Q: The target is an ImmA/IrrE family metallo-endopeptidase from Vibrio: MNASQVLAAYWDYKLPVNVEDIAYKMGIKINKTRDDNHGSAYIDENGNKAINIDDSMPYSRQRYAIAHEIGHHVLGHVIDNGEKFYYYGHIESCENDAHLFARQLTMAKPVIDHILGAADISSVEQMSSIFGIEASKMRVRLKELKLV

The starting design is an 85-residue minibinder: DFLERLRKRGGAEIEEAFWDWLDDKLAKYLIDMLKDNPGDPDARRRVRRFVKRIPNLPPEIRSEAEELLRYVDENYDDDDDRRRR

In silico complex, binder last:
Amino acid sequence: MNASQVLAAYWDYKLPVNVEDIAYKMGIKINKTRDDNHGSAYIDENGNKAINIDDSMPYSRQRYAIAHEIGHHVLGHVIDNGEKFYYYGHIESCENDAHLFARQLTMAKPVIDHILGAADISSVEQMSSIFGIEASKMRVRLKELKLV
Amino acid sequence: DFLERLRKRGGAEIEEAFWDWLDDKLAKYLIDMLKDNPGDPDARRRVRRFVKRIPNLPPEIRSEAEELLRYVDENYDDDDDRRRR
């Protein structure tokens, strides 16, 4: 249903978050391709959940992109006609929700709070290295949590 | 919410192991930063505070941090909250 529930069910409690292992445990197949769209989520011809991911990107980008596409599956944005999202609501809203899901899955608030509180580490670069996520995405996460 | 759910799953041993693992990583990181910047009062304060607050830090890491703090205190006499000028 949400990112916290996915972590509770499938996370191996290591950083960086192993999003491919989470997808595997959820029955989501990942196909590595040179897709210019940088990722997509779909239902295949057998009714199985799938993700295409551009593997030419640095893995920090792939991690976030995989989490984002898991978000589309978890949030019910994907339908089984092979096309992009056909759902109730606006496509922009679905992308915003999938981005929020990706940030929550890969950069969980309790872990961030501990790093700040226990170690007083607040550098975006240092924190992004710990989570294995691009600095730009880490910055967005810290800003939405009102920590910068 | 997330932390509460982790504890409720009966995964207390796994959760504790994760936090201990993270604290070991953080300790090593802070020690390295102080080694690289021994005159930085923030780096010194971070190591001192972390070692004091984290109860399950391995003895070898704790010893390394304490020895480093002693060396830095003796050689870089700028960060002294108890001896403010």

Where do they meet?

A: The binder's first helix lies against the target's Ser4 to Tyr13 stretch and Pro110. Its second runs from target Trp11 and Leu15 past His114 to Ile121 and Gln126, and its third meets target Gly117 to Asp120. Every structure and binding outcome here is a computational prediction, with nothing measured.

Q: The first mutant combines R9M, F18Y and F50H. Binder Arg9 hydrogen-bonds to the target's Ala8 backbone, Phe18 nestles among target Trp11, Tyr13, Leu15 and Val111, and Phe50 covers target Ala118 and Ala119. What happens?

A: It is predicted to diminish binding greatly, and no reliable pose emerges. Adding polar groups at two greasy contacts may be costly, though no edit is isolated.

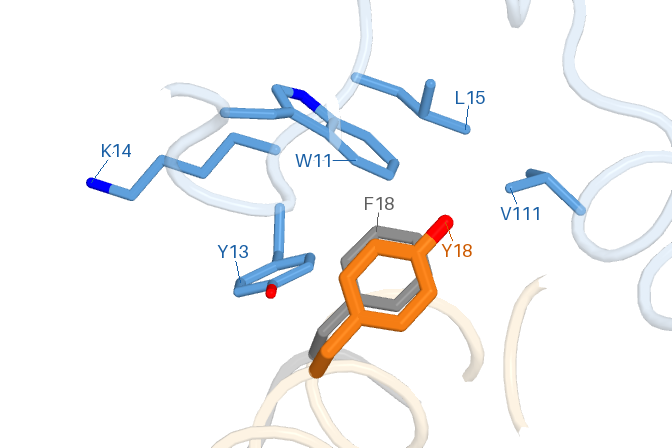
F18Y beside target Trp11, Tyr13, Leu15 and Val111, with the old side chain gray, the new one orange and the target blue. In every panel, a dashed line is a polar contact in that particular model; the discussion ignores those that don't recur across predictions.

Q: What about W21F alone? Trp21 rests on target Leu15.

A: The mutant is expected to be a weaker binder than the start. Its placement is uncertain, so contacts cannot say why the smaller ring falls short.

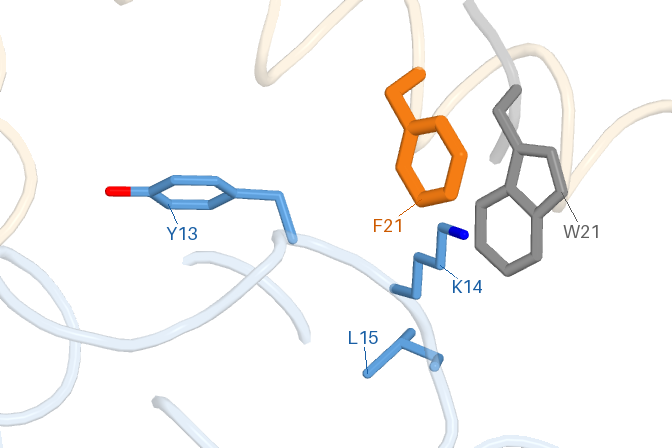
W21F near target Tyr13, Lys14 and Leu15.

Q: And L26F, where leucine meets target Ile115 and Ala119?

A: That is predicted to be strongly deleterious, leaving no dependable pose. A rigid ring may be too bulky here.

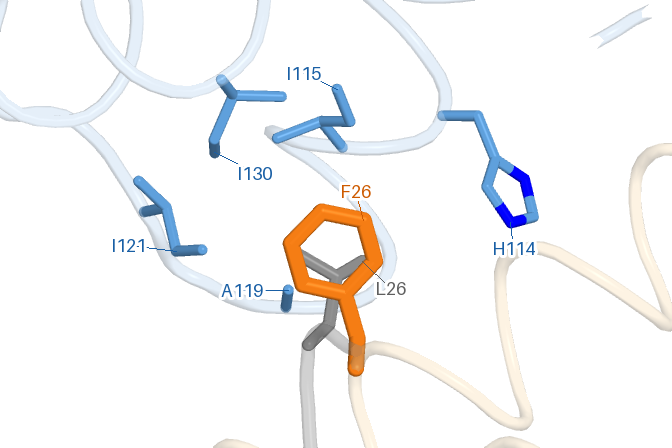
L26F near target His114, Ile115 and Ala119.

Q: Next come I14F, W21V and R46W. Ile14 has no steady partner, Trp21 touches target Leu15, and Arg46 forms a salt bridge and a backbone hydrogen bond with target Asp120.

A: Together they are predicted to destabilize the complex severely. The pose is unresolved, but tryptophan cannot replace arginine's charge, which may contribute.

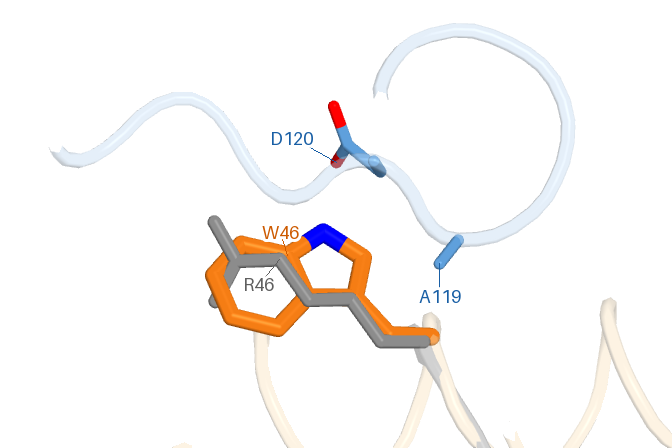
R46W by target Ala119 and Asp120, with the mutant laid onto the earlier pose.

Q: How do L22Y, L26N and L30R fare? These leucines contact target His114, Ile115 with Ala119, and Ala119 with Ile121, respectively.

A: Weaker binding is predicted, in a different pose. Tyr22 now meets target Ser4 and Ala8, while Asn26 and Arg30 find no lasting partner. Polar replacements probably spoil the second helix's hydrophobic stripe.

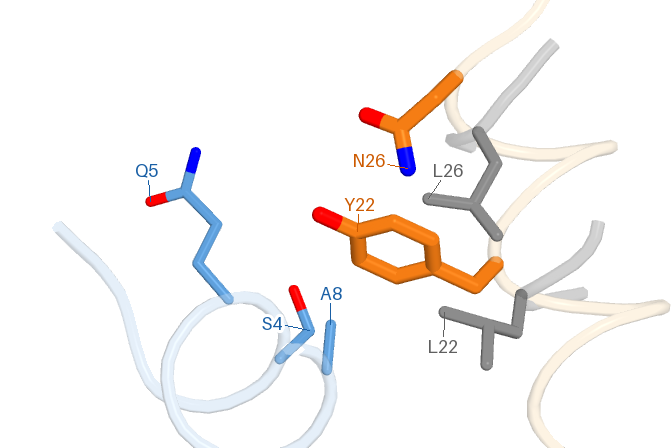
L22Y and L26N with target Ser4, Gln5 and Ala8, the old binder laid onto the new pose.

Q: Consider W21L, D23N and F50Y. Trp21 lies on target Leu15, Asp23 hydrogen-bonds to target His114, and Phe50 covers target Ala118 and Ala119.

A: A much weaker binder is expected. Without a trustworthy pose, the cause stays open, and the start remains the best design so far.

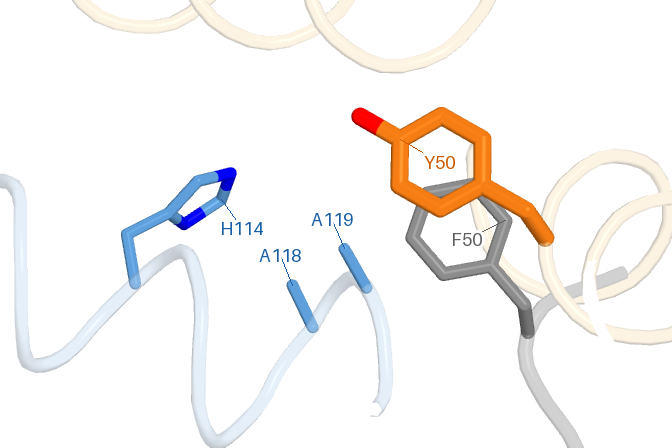
F50Y near target His114, Ala118 and Ala119.

Q: What of F2V, W21Y and Y29L? Phe2 touches target Ser4, Leu7, Trp11, Ala108 and Pro110, and Trp21 target Leu15. Tyr29 leans on target Ile121 and hydrogen-bonds to target Gln126.

A: This set is predicted to boost binding greatly and becomes the best design so far. Val2 keeps target Ser4 and Leu7, Tyr21 lies along target Lys14 and hydrogen-bonds to the Leu15 backbone, and Leu29 meets target Ile121 and Ile130. Binder Trp19 also gains target Pro110. The new hydrogen bond and aliphatic packing may both help, but their shares are unknown.

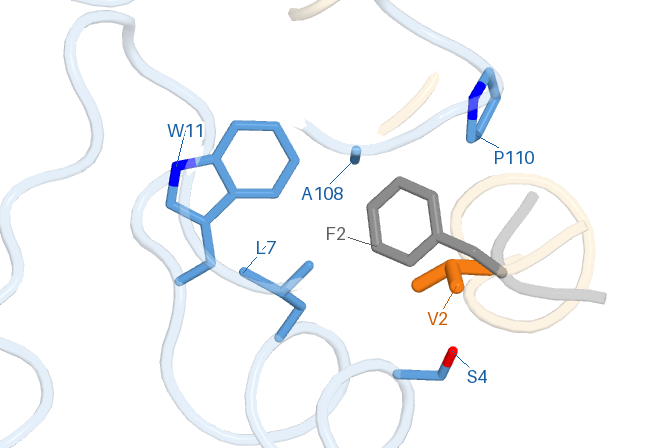
F2V among target Ser4, Leu7, Trp11, Ala108 and Pro110.

Q: From there, what does L29G do? Leu29 touches target Ile121 and Ile130.

A: It is predicted to destabilize the complex sharply. Gly29 holds nothing, and binder Leu30 and Arg46 lose packing against target Ala119 and Asp120. Glycine removes a hydrophobic contact and may loosen the helix too.

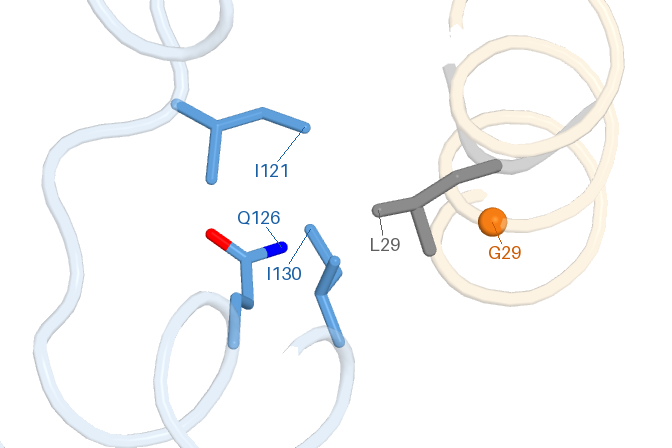
L29G near target Ile121, Gln126 and Ile130.

Q: And R5E, R9L and L29I? Neither arginine has a steady contact at this stage, and Leu29 sits on target Ile121 and Ile130.

A: The combination is predicted to be beneficial, and all three edits carry forward. Glu5 meets target Ser4 and Gln5, Leu9 covers target Ala8, and Ile29 touches target Gln126 and Ile130, although binder Trp19 loses target Val111. Engaging two idle positions plausibly helps.

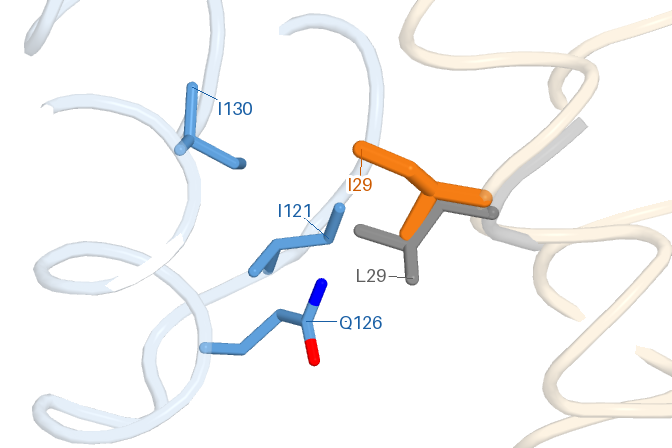
L29I near target Ile121, Gln126 and Ile130.

Q: What about S63R, in the fourth helix, where serine makes no steady target contact?

A: It is predicted to be neutral and is not kept. Arg63 also stays off the target. A salt bridge appears between binder Arg45 and target Asp120, without evident benefit.

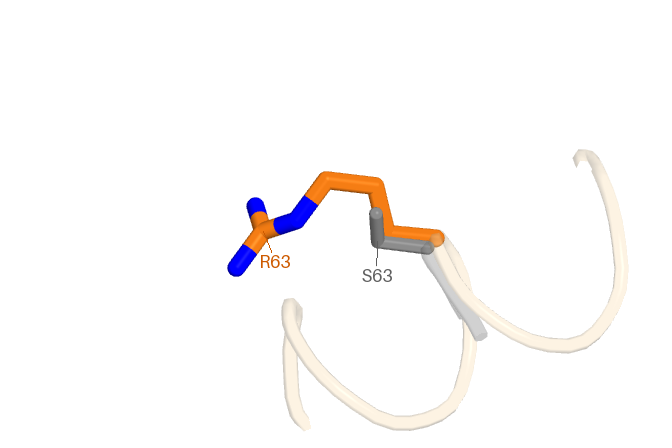
S63R, with no target residue close enough to draw.

Q: Take L6I, Y21Q and D23G. Leu6 touches target Tyr13, Tyr21 engages target Lys14 and Leu15, and Asp23 bonds to target His114.

A: Binding is predicted to diminish steeply. Ile6 retains target Tyr13 and adds Ala8, but Gln21 only grazes target Tyr13 and Lys14, and Gly23 contacts nothing. Losing two hydrogen bonds is a likely cost.

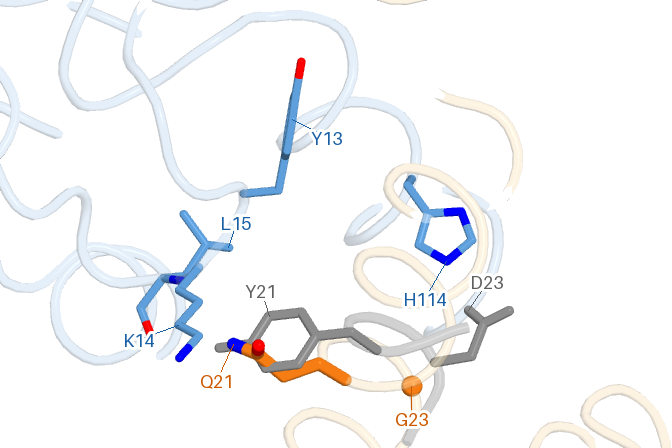
Y21Q and D23G near target Tyr13, Lys14, Leu15 and His114.

Q: How does L3F do? Leu3 touches only target Pro110.

A: This mutant is expected to be a stronger binder and is now the best design so far. Phe3 spans target Tyr13, Pro110 and Val111, while binder Val2 gains target Trp11. The broad ring seems to cover this hydrophobic patch more fully.

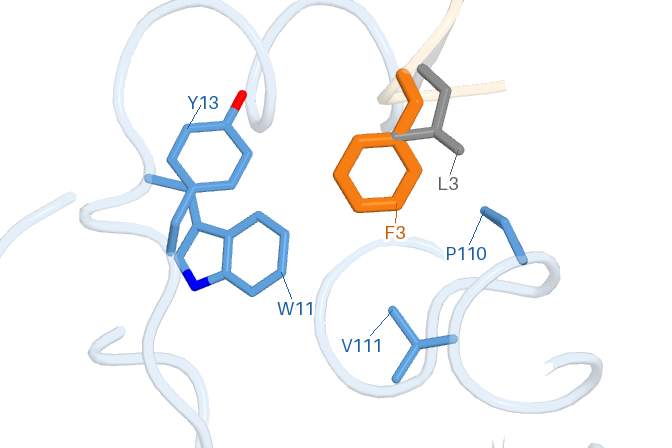
L3F among target Trp11, Tyr13, Pro110 and Val111.

Q: Next are V2I, Y21S and L26I. Val2 touches target Leu7, Ala8 and Trp11, and its backbone bonds to target Ser4. Tyr21 holds target Lys14 and Leu15, and Leu26 target Ile115 and Ala119.

A: They are predicted to be deleterious. Ile2 meets target Ser4, Leu7 and Trp11, and Ile26 keeps leucine's partners, but Ser21 loses contact. Binder Glu5 and Leu9 also disengage. The missing tyrosine is a plausible contributor.

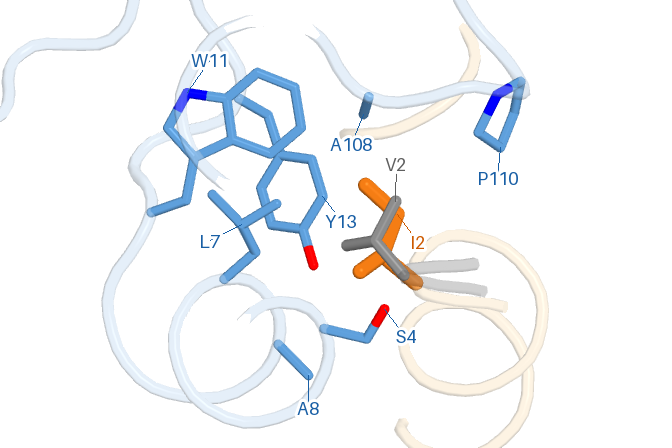
V2I near target Ser4, Leu7, Ala8 and Trp11.

Q: What about E5W, R46Y and F50H? Glu5 meets target Ser4 and Gln5, Arg46 pairs with target Asp120, and Phe50 covers target Ala118 and Ala119.

A: The prediction is a badly destabilized complex. Trp5 keeps the same partners, but Tyr46 trades target Asp120 for Ala119, and His50 merely brushes target Ala118. The third helix has probably lost much of its grip.

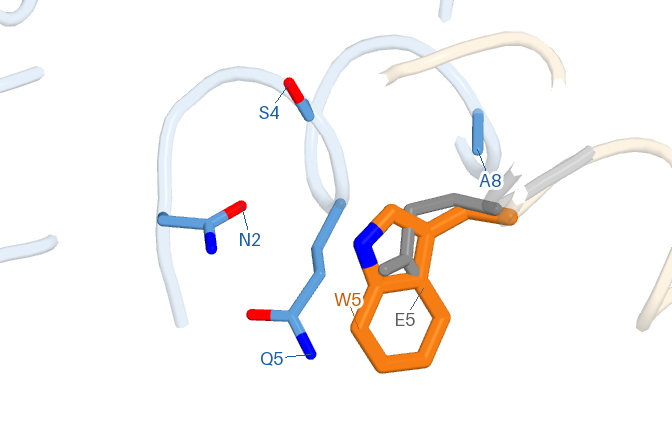
E5W near target Ser4, Gln5 and Ala8.

Q: And V2F, F3L and I29Y, which restore starting residues? Val2 contacts target Ser4, Leu7, Ala8 and Trp11; Phe3, target Tyr13, Pro110 and Val111; and Ile29, target Gln126 and Ile130.

A: Expect a weaker binder. Phe2 spreads onto target Tyr13, Pro110 and Val111, Leu3 keeps only Pro110, and Tyr29 adds target Ile121. Contacts alone don't explain the drop, though the patch may be better served by a ring at position 3 than at 2.

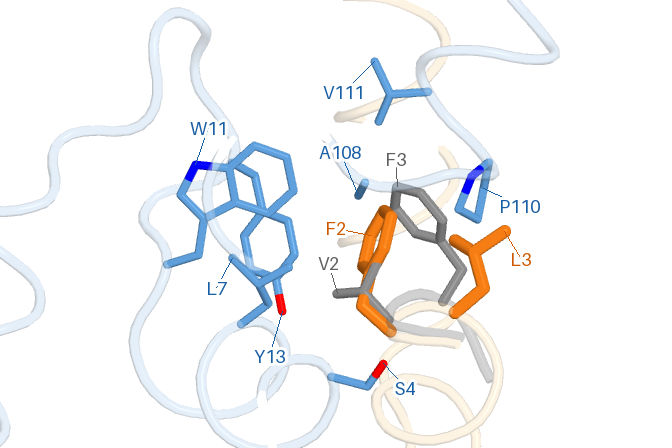
V2F and F3L near target Leu7, Trp11, Tyr13, Pro110 and Val111.

Q: What do E5I, L6Y and L9Q do? Glu5 touches target Ser4 and Gln5, Leu6 target Tyr13, and Leu9 target Ala8.

A: They are predicted to diminish binding. Ile5 and Gln9 lack steady partners, Tyr6 hardly reaches target Tyr13, and binder Val2 and Phe3 each lose an aromatic neighbor. The first helix apparently sits less snugly.

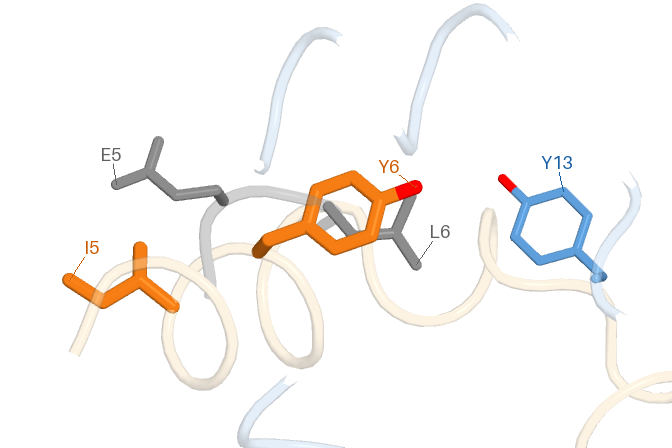
L6Y and E5I with target Tyr13, the old binder laid onto the new pose.

Q: How about E5R, L30V and F50L? Glu5 lies by target Ser4 and Gln5, Leu30 on target Ala119 and Ile121, and Phe50 on target Ala118 and Ala119.

A: These are predicted to destabilize the complex. Arg5 adds target Ala8, but Val30 keeps only target Ile121, Leu50 loses contact, and binder Arg46 loses its salt bridge. The smaller side chains probably fall short of the alanines.

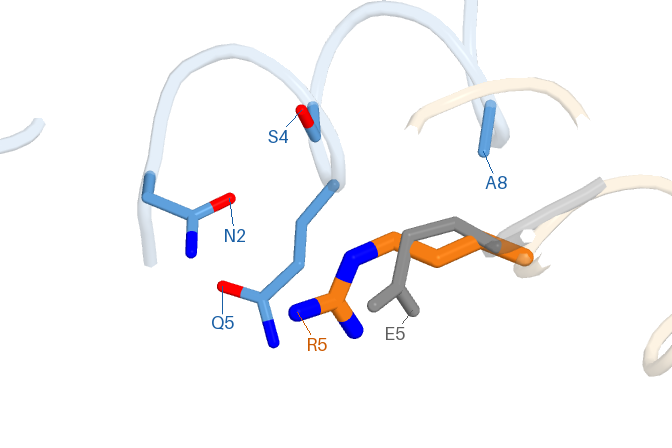
E5R near target Ser4, Gln5 and Ala8.

Q: And F3I, replacing the ring on target Tyr13, Pro110 and Val111?

A: It is predicted to be deleterious. Ile3 has no steady contact, and the helix appears to shift, bringing binder Leu9 onto target Leu7, Trp11 and Pro110. Like leucine, isoleucine seems unable to match the ring's reach.

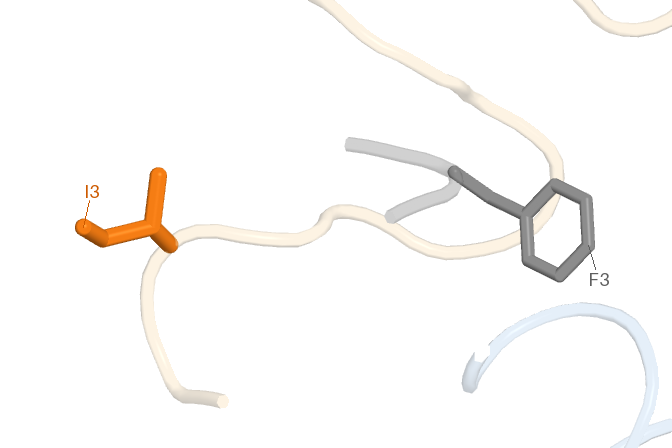
F3I, with the old binder laid onto the new pose and no target residue close enough to draw.

Q: Which design is best overall?

A: The one that gained L3F, which carries F2V, L3F, R5E, R9L, W21Y and Y29I relative to the start. It is expected to be a much stronger binder, with a confidently modelled interface.

Its sequence is: DVFEELRKLGGAEIEEAFWDYLDDKLAKILIDMLKDNPGDPDARRRVRRFVKRIPNLPPEIRSEAEELLRYVDENYDDDDDRRRR

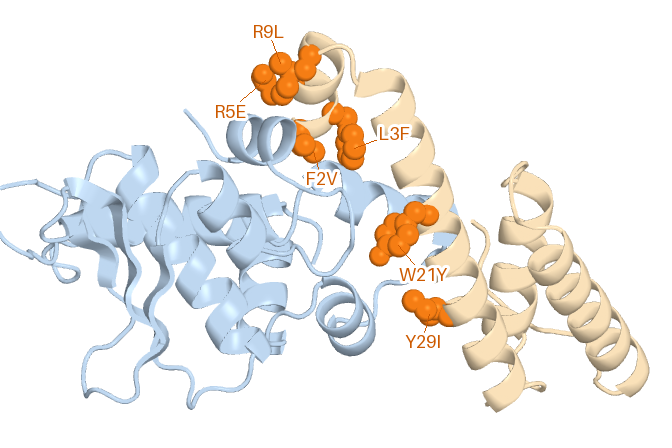
The final complex, with the target pale blue, the binder pale orange and side chains that differ from the start as orange spheres.

Q: So what does this target want?

A: The predictions favor hydrophobic coverage with a few polar anchors. Single edits support phenylalanine at binder position 3 against target Tyr13, Pro110 and Val111, leucine over phenylalanine at 26, and an aliphatic side chain over glycine at 29, facing target Ile130.

Grouped edits suggest, less certainly, Val2, Glu5, Leu6 and Leu9 along the first helix, and Tyr21 bonding to the target's Leu15 backbone. They also favor keeping binder Phe18, Leu22, Leu30 and Phe50 for packing, Asp23 for target His114, and Arg46 for target Asp120. The predictions disfavor polar or smaller residues along the hydrophobic stripe, losing the ring at 3 or 21, and giving up the charge at 46.